The target is MSS4 from a cnidarian, a guanine nucleotide exchange factor. The site in play is a patch of methionine and aromatic side chains, bordered by charged and polar residues.

Target sequence: MHDIIENGKNKKWVVCKLCGSKVLRPCSASHEERELFLPFMQKKKDFAGAEEHQGEILKKHWMVSDMFTFENVGFSMTVDSIKYLACADCECGPIGWHDINDKTKFYVAVERVGHQDFSQ

Starting binder, a 69-residue helical miniprotein: NRREYVRRMAKKLVMYIMYADLAPLTDEEIEEIMKQVIPVPEEDEELRKEILEEAKKLYEEELKEEAQQ

Predicted structure:
Amino acid sequence: MHDIIENGKNKKWVVCKLCGSKVLRPCSASHEERELFLPFMQKKKDFAGAEEHQGEILKKHWMVSDMFTFENVGFSMTVDSIKYLACADCECGPIGWHDINDKTKFYVAVERVGHQDFSQ
Amino acid sequence: NRREYVRRMAKKLVMYIMYADLAPLTDEEIEEIMKQVIPVPEEDEELRKEILEEAKKLYEEELKEEAQQ
Repeated sequence: MHDIIENGKNKKWVVCKLCGSKVLRPCSASHEERELFLPFMQKKKDFAGAEEHQGEILKKHWMVSDMFTFENVGFSMTVDSIKYLACADCECGPIGWHDINDKTKFYVAVERVGHQDFSQ
Repeated sequence: NRREYVRRMAKKLVMYIMYADLAPLTDEEIEEIMKQVIPVPEEDEELRKEILEEAKKLYEEELKEEAQQ
């Protein structure tokens, strides 16, 4: 955790684990702990349904307050006020969680993404 | 890096459309939303056109994915 967090923010690029697409720039998101239920990783088309709920509660998240901070995410259809986030390029996810009633809170699960330094 | 900028802006436009549950849209409606949401100078018509064309491609792919659910 210390190698990916600096001053409460993501120290490194947040990237898609599968295709490497950039999701968040360094220092663009705050580390927050909140228990959120996310379905297990699958294609975006497969996780937009209430009756297909198998997943886990994840606690560690990168929070952003403005959707335009994301470099590369897609949103699922809304189910019970929740939209899930996925990689826009490969559409694998969910990598994140958003309640449409709280427009200033977008969460990306730390365990569902990669962290990479492109300092060169 | 013009190509990467065009793609980044196109992705942001499509992301906004999908987040706001605005689909389906006509090409004309996508262009109007782009003018309101994506900050591109009015005088740079070539850049606006490039972003719009890339966004239409990404939007059509997103609609195809949604229809298969």

All structures and binding effects here are model predictions, so experiments could tell a different story.

At the start, the binder's first helix lays Lys12, Met15, Tyr16 and Tyr19 across a surface formed by target Met67, Phe68, Phe75, His98 and Phe106. Binder Asp21, in the following loop, pairs with target Lys83, while the third helix runs past target Lys44 and Glu91. Each step is compared with the parent, meaning the best design so far.

Step 1 is M15Y, and basically it pushes predicted binding sharply downward. In the parent, binder Met15 rests against target Met67, Phe68 and Phe75. The tyrosine variant can't be placed reliably, so its contacts are unknown. A reasonable inference is that a rigid ring with a polar tip fits poorly where a flexible, greasy chain sat.

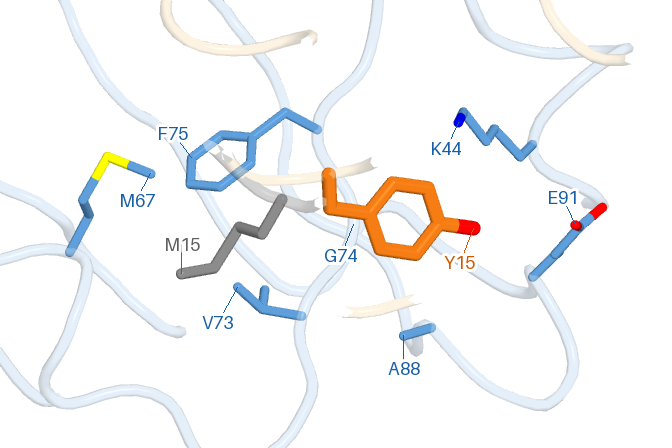
M15Y near target Met67, Val73 and Phe75, with the old side chain in gray, the new one in orange and target residues in blue. Only one of the repeated predictions is pictured each time, with dashes for its possible hydrogen bonds; the text follows the consensus of the predictions, so the two can differ.

Model output for step 2, R7A with M15F: impaired binding to the target. Binder Arg7, on the first helix, only grazes target Asp89, whereas Met15 lies on the hydrophobic patch. That makes the phenylalanine the likelier culprit, and suggests a ring is awkward even without a hydroxyl. Still, the changes come together, and there is no dependable structure to separate them.

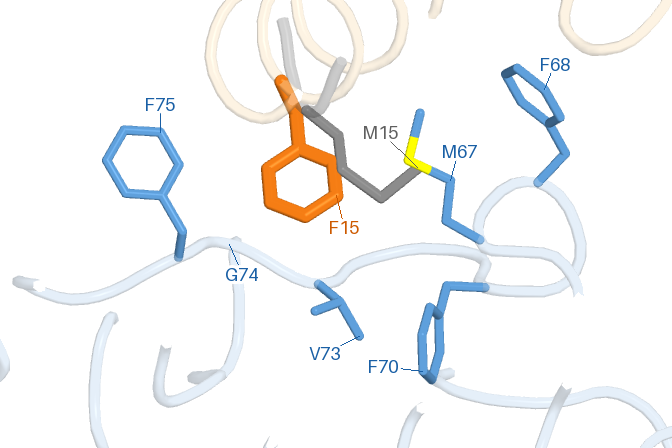
M15F with target Met67, Phe68, Phe70 and Phe75 around it.

As long as M18F and E65K are included, as in step 3, the binder is expected to outbind the parent. On the third helix, binder Glu65 sat near target Glu91, acid beside acid. Lys65 now lies against that glutamate, plausibly relieving the repulsion. On the first helix, Phe18 just brushes target Lys83, as Met18 did. Elsewhere, binder Lys11 loses its salt bridge to target Asp89, and binder Lys12 its hydrogen bond to the target Phe70 backbone. The charge swap is the easier explanation, but neither change is tested alone. Both carry forward.

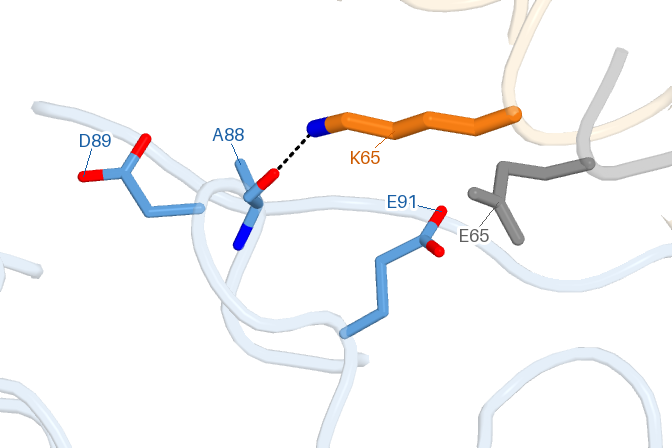
E65K beside target Ala88, Asp89 and Glu91.

If D21K is introduced in step 4, binding is predicted to weaken severely. Binder Asp21 forms a salt bridge with target Lys83. No trustworthy pose emerges for the variant, but a lysine here would remove that attraction and probably set positive charge against positive charge.

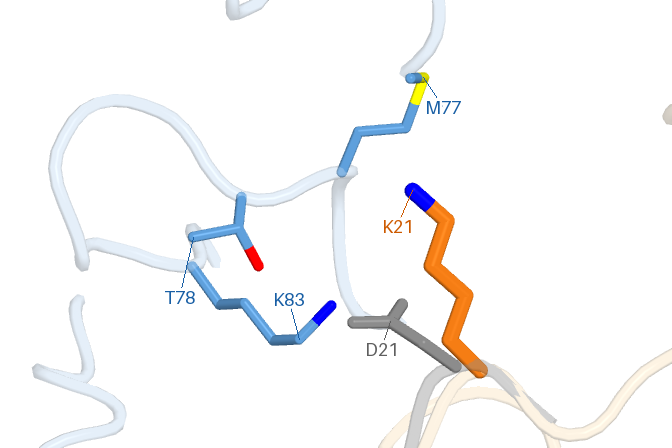
D21K next to target Met77, Thr78 and Lys83.

Flagging M15Y for step 5, now on the updated parent: it is predicted to be far looser. Here binder Met15 nestles among target Met67, Phe70, Val73 and Phe75. Tyrosine again leaves the binding mode unresolved, so the changes at positions 18 and 65 don't appear to make it any more welcome.

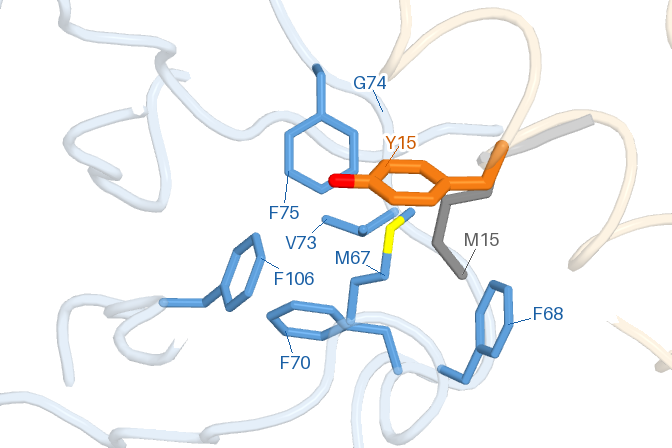
M15Y laid onto the earlier design's pose, among target Met67, Phe70, Val73 and Phe75.

Step 6 combines K12Y and Y19D, which basically send modelled binding a long way down. Binder Lys12 lies along target Phe68 and hydrogen-bonds to its backbone. Binder Tyr19 contacts target Met67, Phe75, Lys83 and Phe106, and both packs against and hydrogen-bonds to His98. The variant has no reliable placement. A short, charged aspartate could hardly replace that ring, and tyrosine may not reproduce the lysine's backbone bond, so either could be responsible.

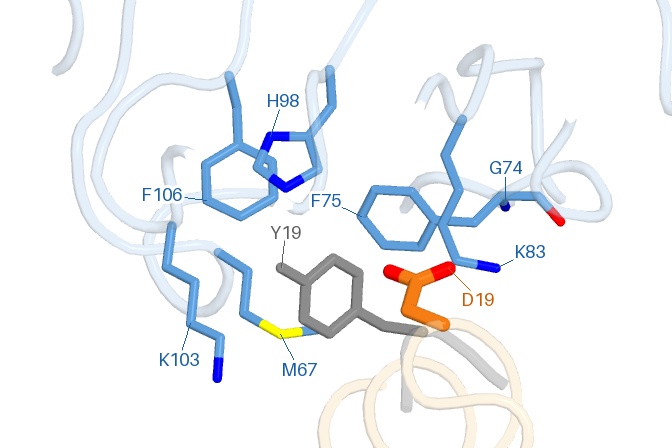
Y19D overlaid on the earlier design's pose, with target Met67, Phe75, His98 and Phe106.

Model output for Y19E plus K65E, step 7: heavily impaired binding. The new contacts can't be read with confidence, but both changes look unfavorable. Glu19 trades the binder's aromatic packing for a charge on a largely nonpolar surface, and Glu65 restores the acid that sat beside target Glu91.

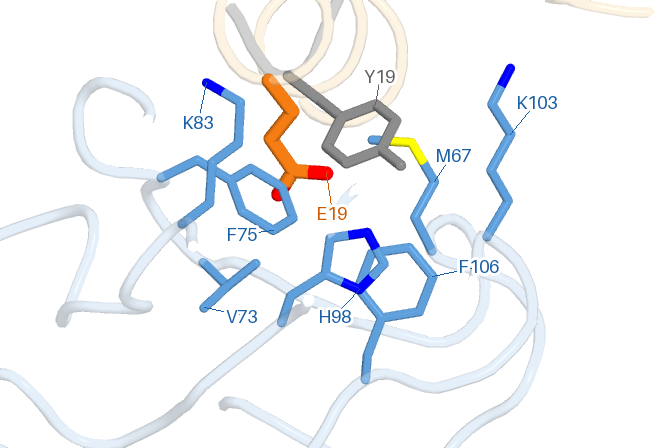
Y19E placed on the earlier design's pose, facing target Phe75, Lys83, His98 and Phe106.

With K11S and M15V included in step 8, the binder is expected to underperform the parent by a wide margin. Binder Lys11 leans on target Asn72, and Met15 reaches into the hydrophobic patch. Both replacements are shorter, and valine's branching also suits a helix less well. Lost reach is a sensible guess, though the model settles on no pose that could confirm it.

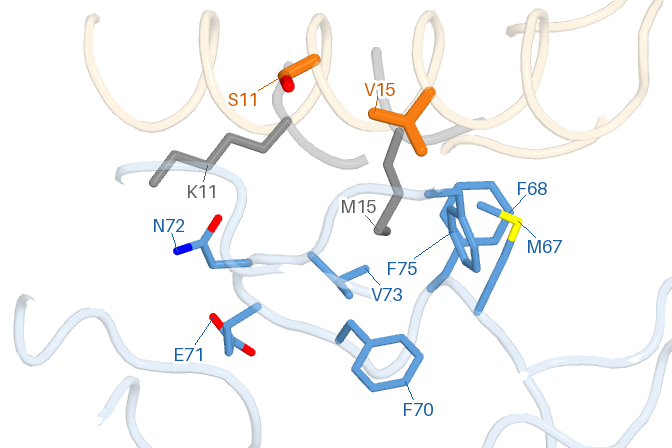
M15V and K11S near target Met67, Phe70, Asn72 and Phe75.

If D21E goes in at step 9, predicted binding improves. Binder Glu21 keeps the salt bridge to target Lys83 that aspartate made. It also packs against target Met77 and hydrogen-bonds to both the backbone and side chain of Thr78. Nearby, the backbone of binder Tyr19 gains a hydrogen bond to target Lys83. The extra methylene seems to let the same charge reach the neighboring target loop. D21E joins M18F and E65K in the parent.

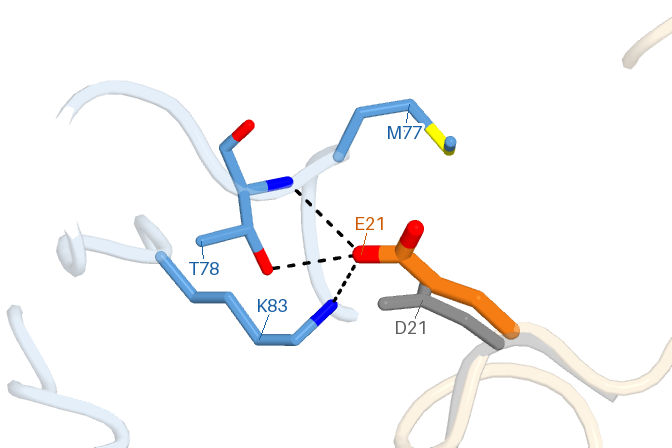
D21E alongside target Met77, Thr78 and Lys83.

Flagging K12F with Y19E for step 10: much looser than the parent, according to the model. The variant's pose is uncertain, but phenylalanine's side chain cannot donate the hydrogen bond that binder Lys12 gives to the target Phe68 backbone. Glutamate, meanwhile, lacks the flat surface that binder Tyr19 presents to target Phe75, His98 and Phe106. The blame can't be divided between them.

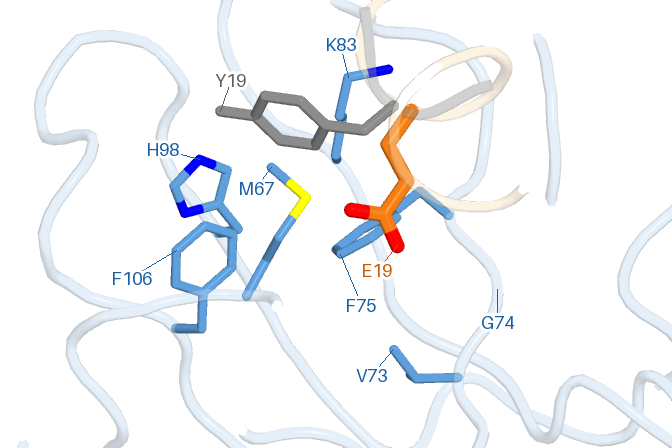
Y19E superimposed on the earlier design's pose, near target Met67, Phe75, His98 and Phe106.

Step 11 brings M15A and Q69K, and basically computed binding drops steeply. Binder Ala15 only skims target Met67, Val73 and Phe75, and no longer reaches Phe70. At the binder's C-terminus, Gln69 rested on target Lys45, while Lys69 finds no lasting partner. Some polar contacts appear: binder Lys11 and Lys65 form salt bridges with target Asp89 and Glu91 respectively, and binder Lys12 regains the target Phe70 backbone. Apparently these don't make up for the packing lost at the changed positions.

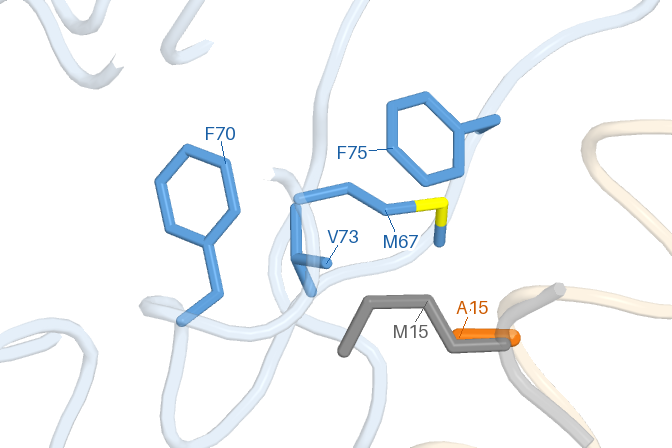
M15A amid target Met67, Phe70, Val73 and Phe75.

Model output for step 12, K12F and M15R: greatly impaired binding. Arginine is long and flexible like binder Met15, but it would bring a charge among nonpolar target side chains. Phe12 would also give up the binder's hydrogen bond to target Phe68. This is chemical reasoning only, since no convincing complex is predicted.

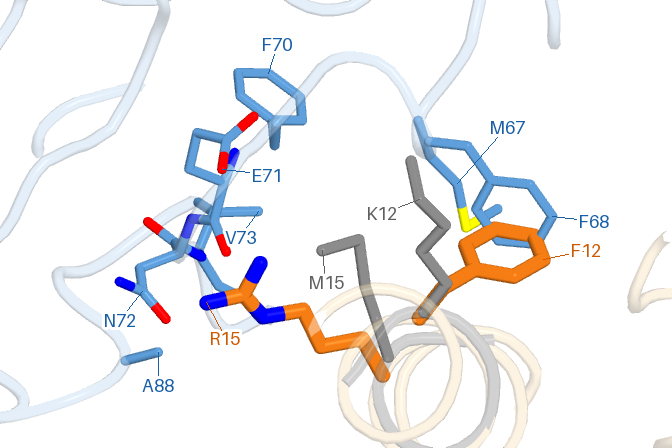
M15R and K12F laid onto the earlier design's pose, with target Met67, Phe68, Phe70 and Val73.

As long as it carries K12T, the change in step 13, the binder is predicted to fall far short of the parent. Binder Thr12 still touches target Phe68, but the hydrogen bond to its backbone is gone, presumably because threonine is too short. The effects spread, too. Binder Met15 loses target Phe70, and binder Glu21 loses target Met77 and the Thr78 backbone, although binder Lys11 recovers its salt bridge to target Asp89. Since this change comes alone, it is good evidence that position 12 matters in its own right.

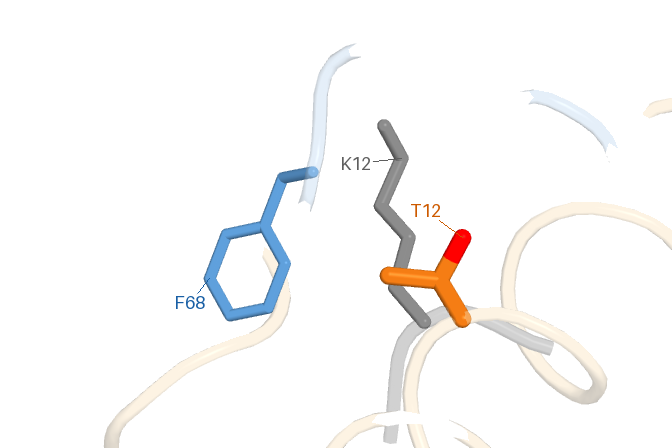
K12T next to target Phe68.

If Y16L and E62D are introduced in step 14, modelled binding weakens drastically. Binder Tyr16 covers target Met67 and Phe68, and leucine would offer them less surface. Binder Glu62, on the third helix, pairs with target Lys44 while sitting near target Glu91. Aspartate keeps that charge with less reach. Without a credible pose, the cause stays open.

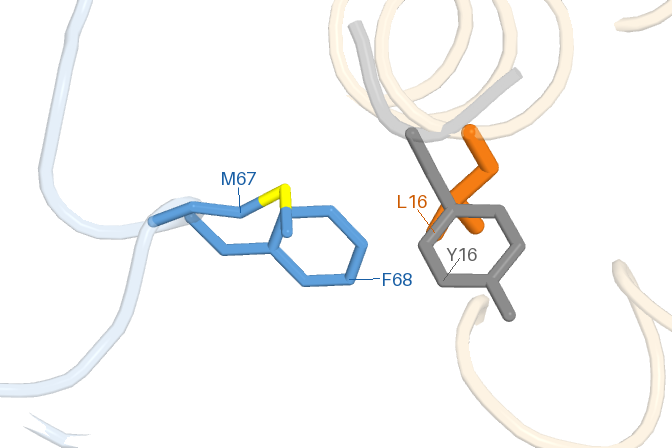
Y16L beside target Met67 and Phe68.

Flagging K12R with E62Q for step 15: predicted to be tighter than the parent. Binder Arg12 preserves what lysine did, lying on target Phe68 and bonding to its backbone. Binder Gln62 makes only glancing contact with target Lys44 and Glu91, so it gives up a salt bridge but also sheds a repulsion. However, binder Glu66 now sits close to target Glu91, so the contacts don't fully explain the gain, and neither change can take sole credit. Both are kept.

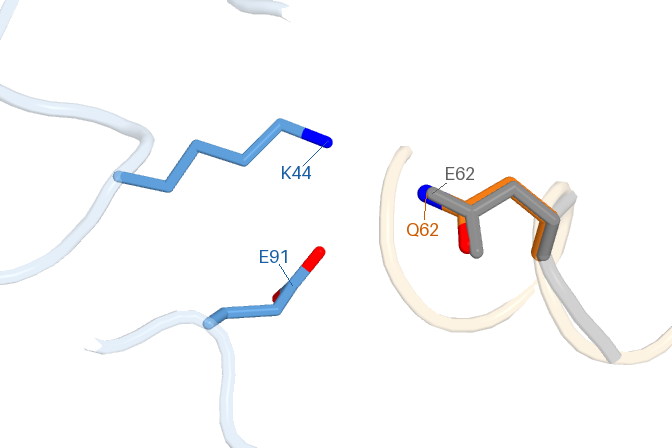
E62Q with target Lys44 and Glu91.

Step 16 pairs Y16L with F18P, and basically predicted binding plunges. Leucine again removes the binder ring that covers target Met67 and Phe68. Binder Phe18 hardly touches target Lys83, but proline lacks the backbone NH that a helix relies on and could distort the segment carrying Met15 and Tyr19. The variant can't be placed well enough to check either idea.

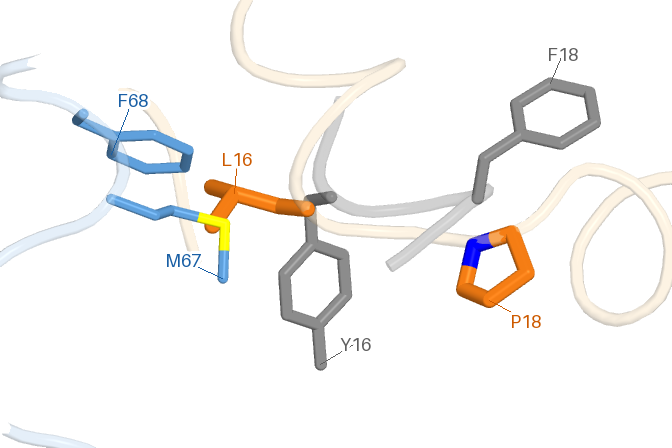
Y16L and F18P, shown with target Met67 and Phe68.

The best design overall comes from step 15. It carries K12R, M18F, D21E, E62Q and E65K, and is predicted to bind far better than the start.

Its sequence: NRREYVRRMAKRLVMYIFYAELAPLTDEEIEEIMKQVIPVPEEDEELRKEILEEAKKLYEEQLKKEAQQ

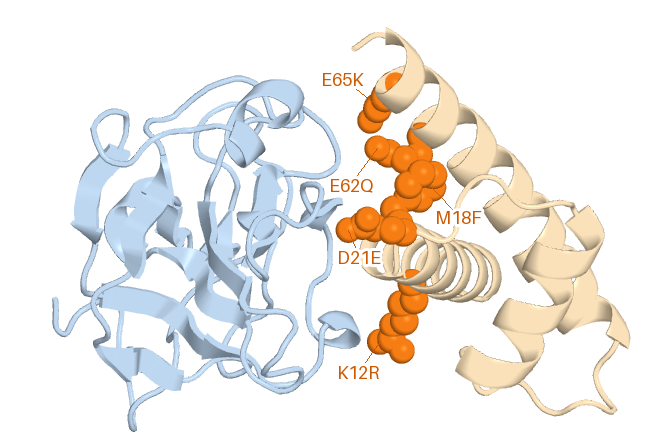
The whole final complex, with the target in pale blue, the binder in pale orange and side chains that differ from the start as orange spheres.

For this target, the predictions favor a binder helix that covers the patch around target Met67, Phe68 and Phe75. Binder position 15 does best with methionine, which is long, flexible and nonpolar, and every variant with something smaller, aromatic or charged there loses ground. Tyrosines at 16 and 19 supply broad packing, though they are only ever replaced alongside other changes. Position 12 suits a long, positive hydrogen-bond donor, lysine or arginine, that can reach the target Phe68 backbone.

Around the rim, the predictions favor an acid at binder position 21, preferably glutamate, to engage target Lys83 and Thr78. The better designs also have neutral or positive residues at binder positions 62 and 65, near target Glu91. The things to avoid are a positive charge at 21, an acid at 19, a short or aromatic residue at 12, and probably proline within the first helix.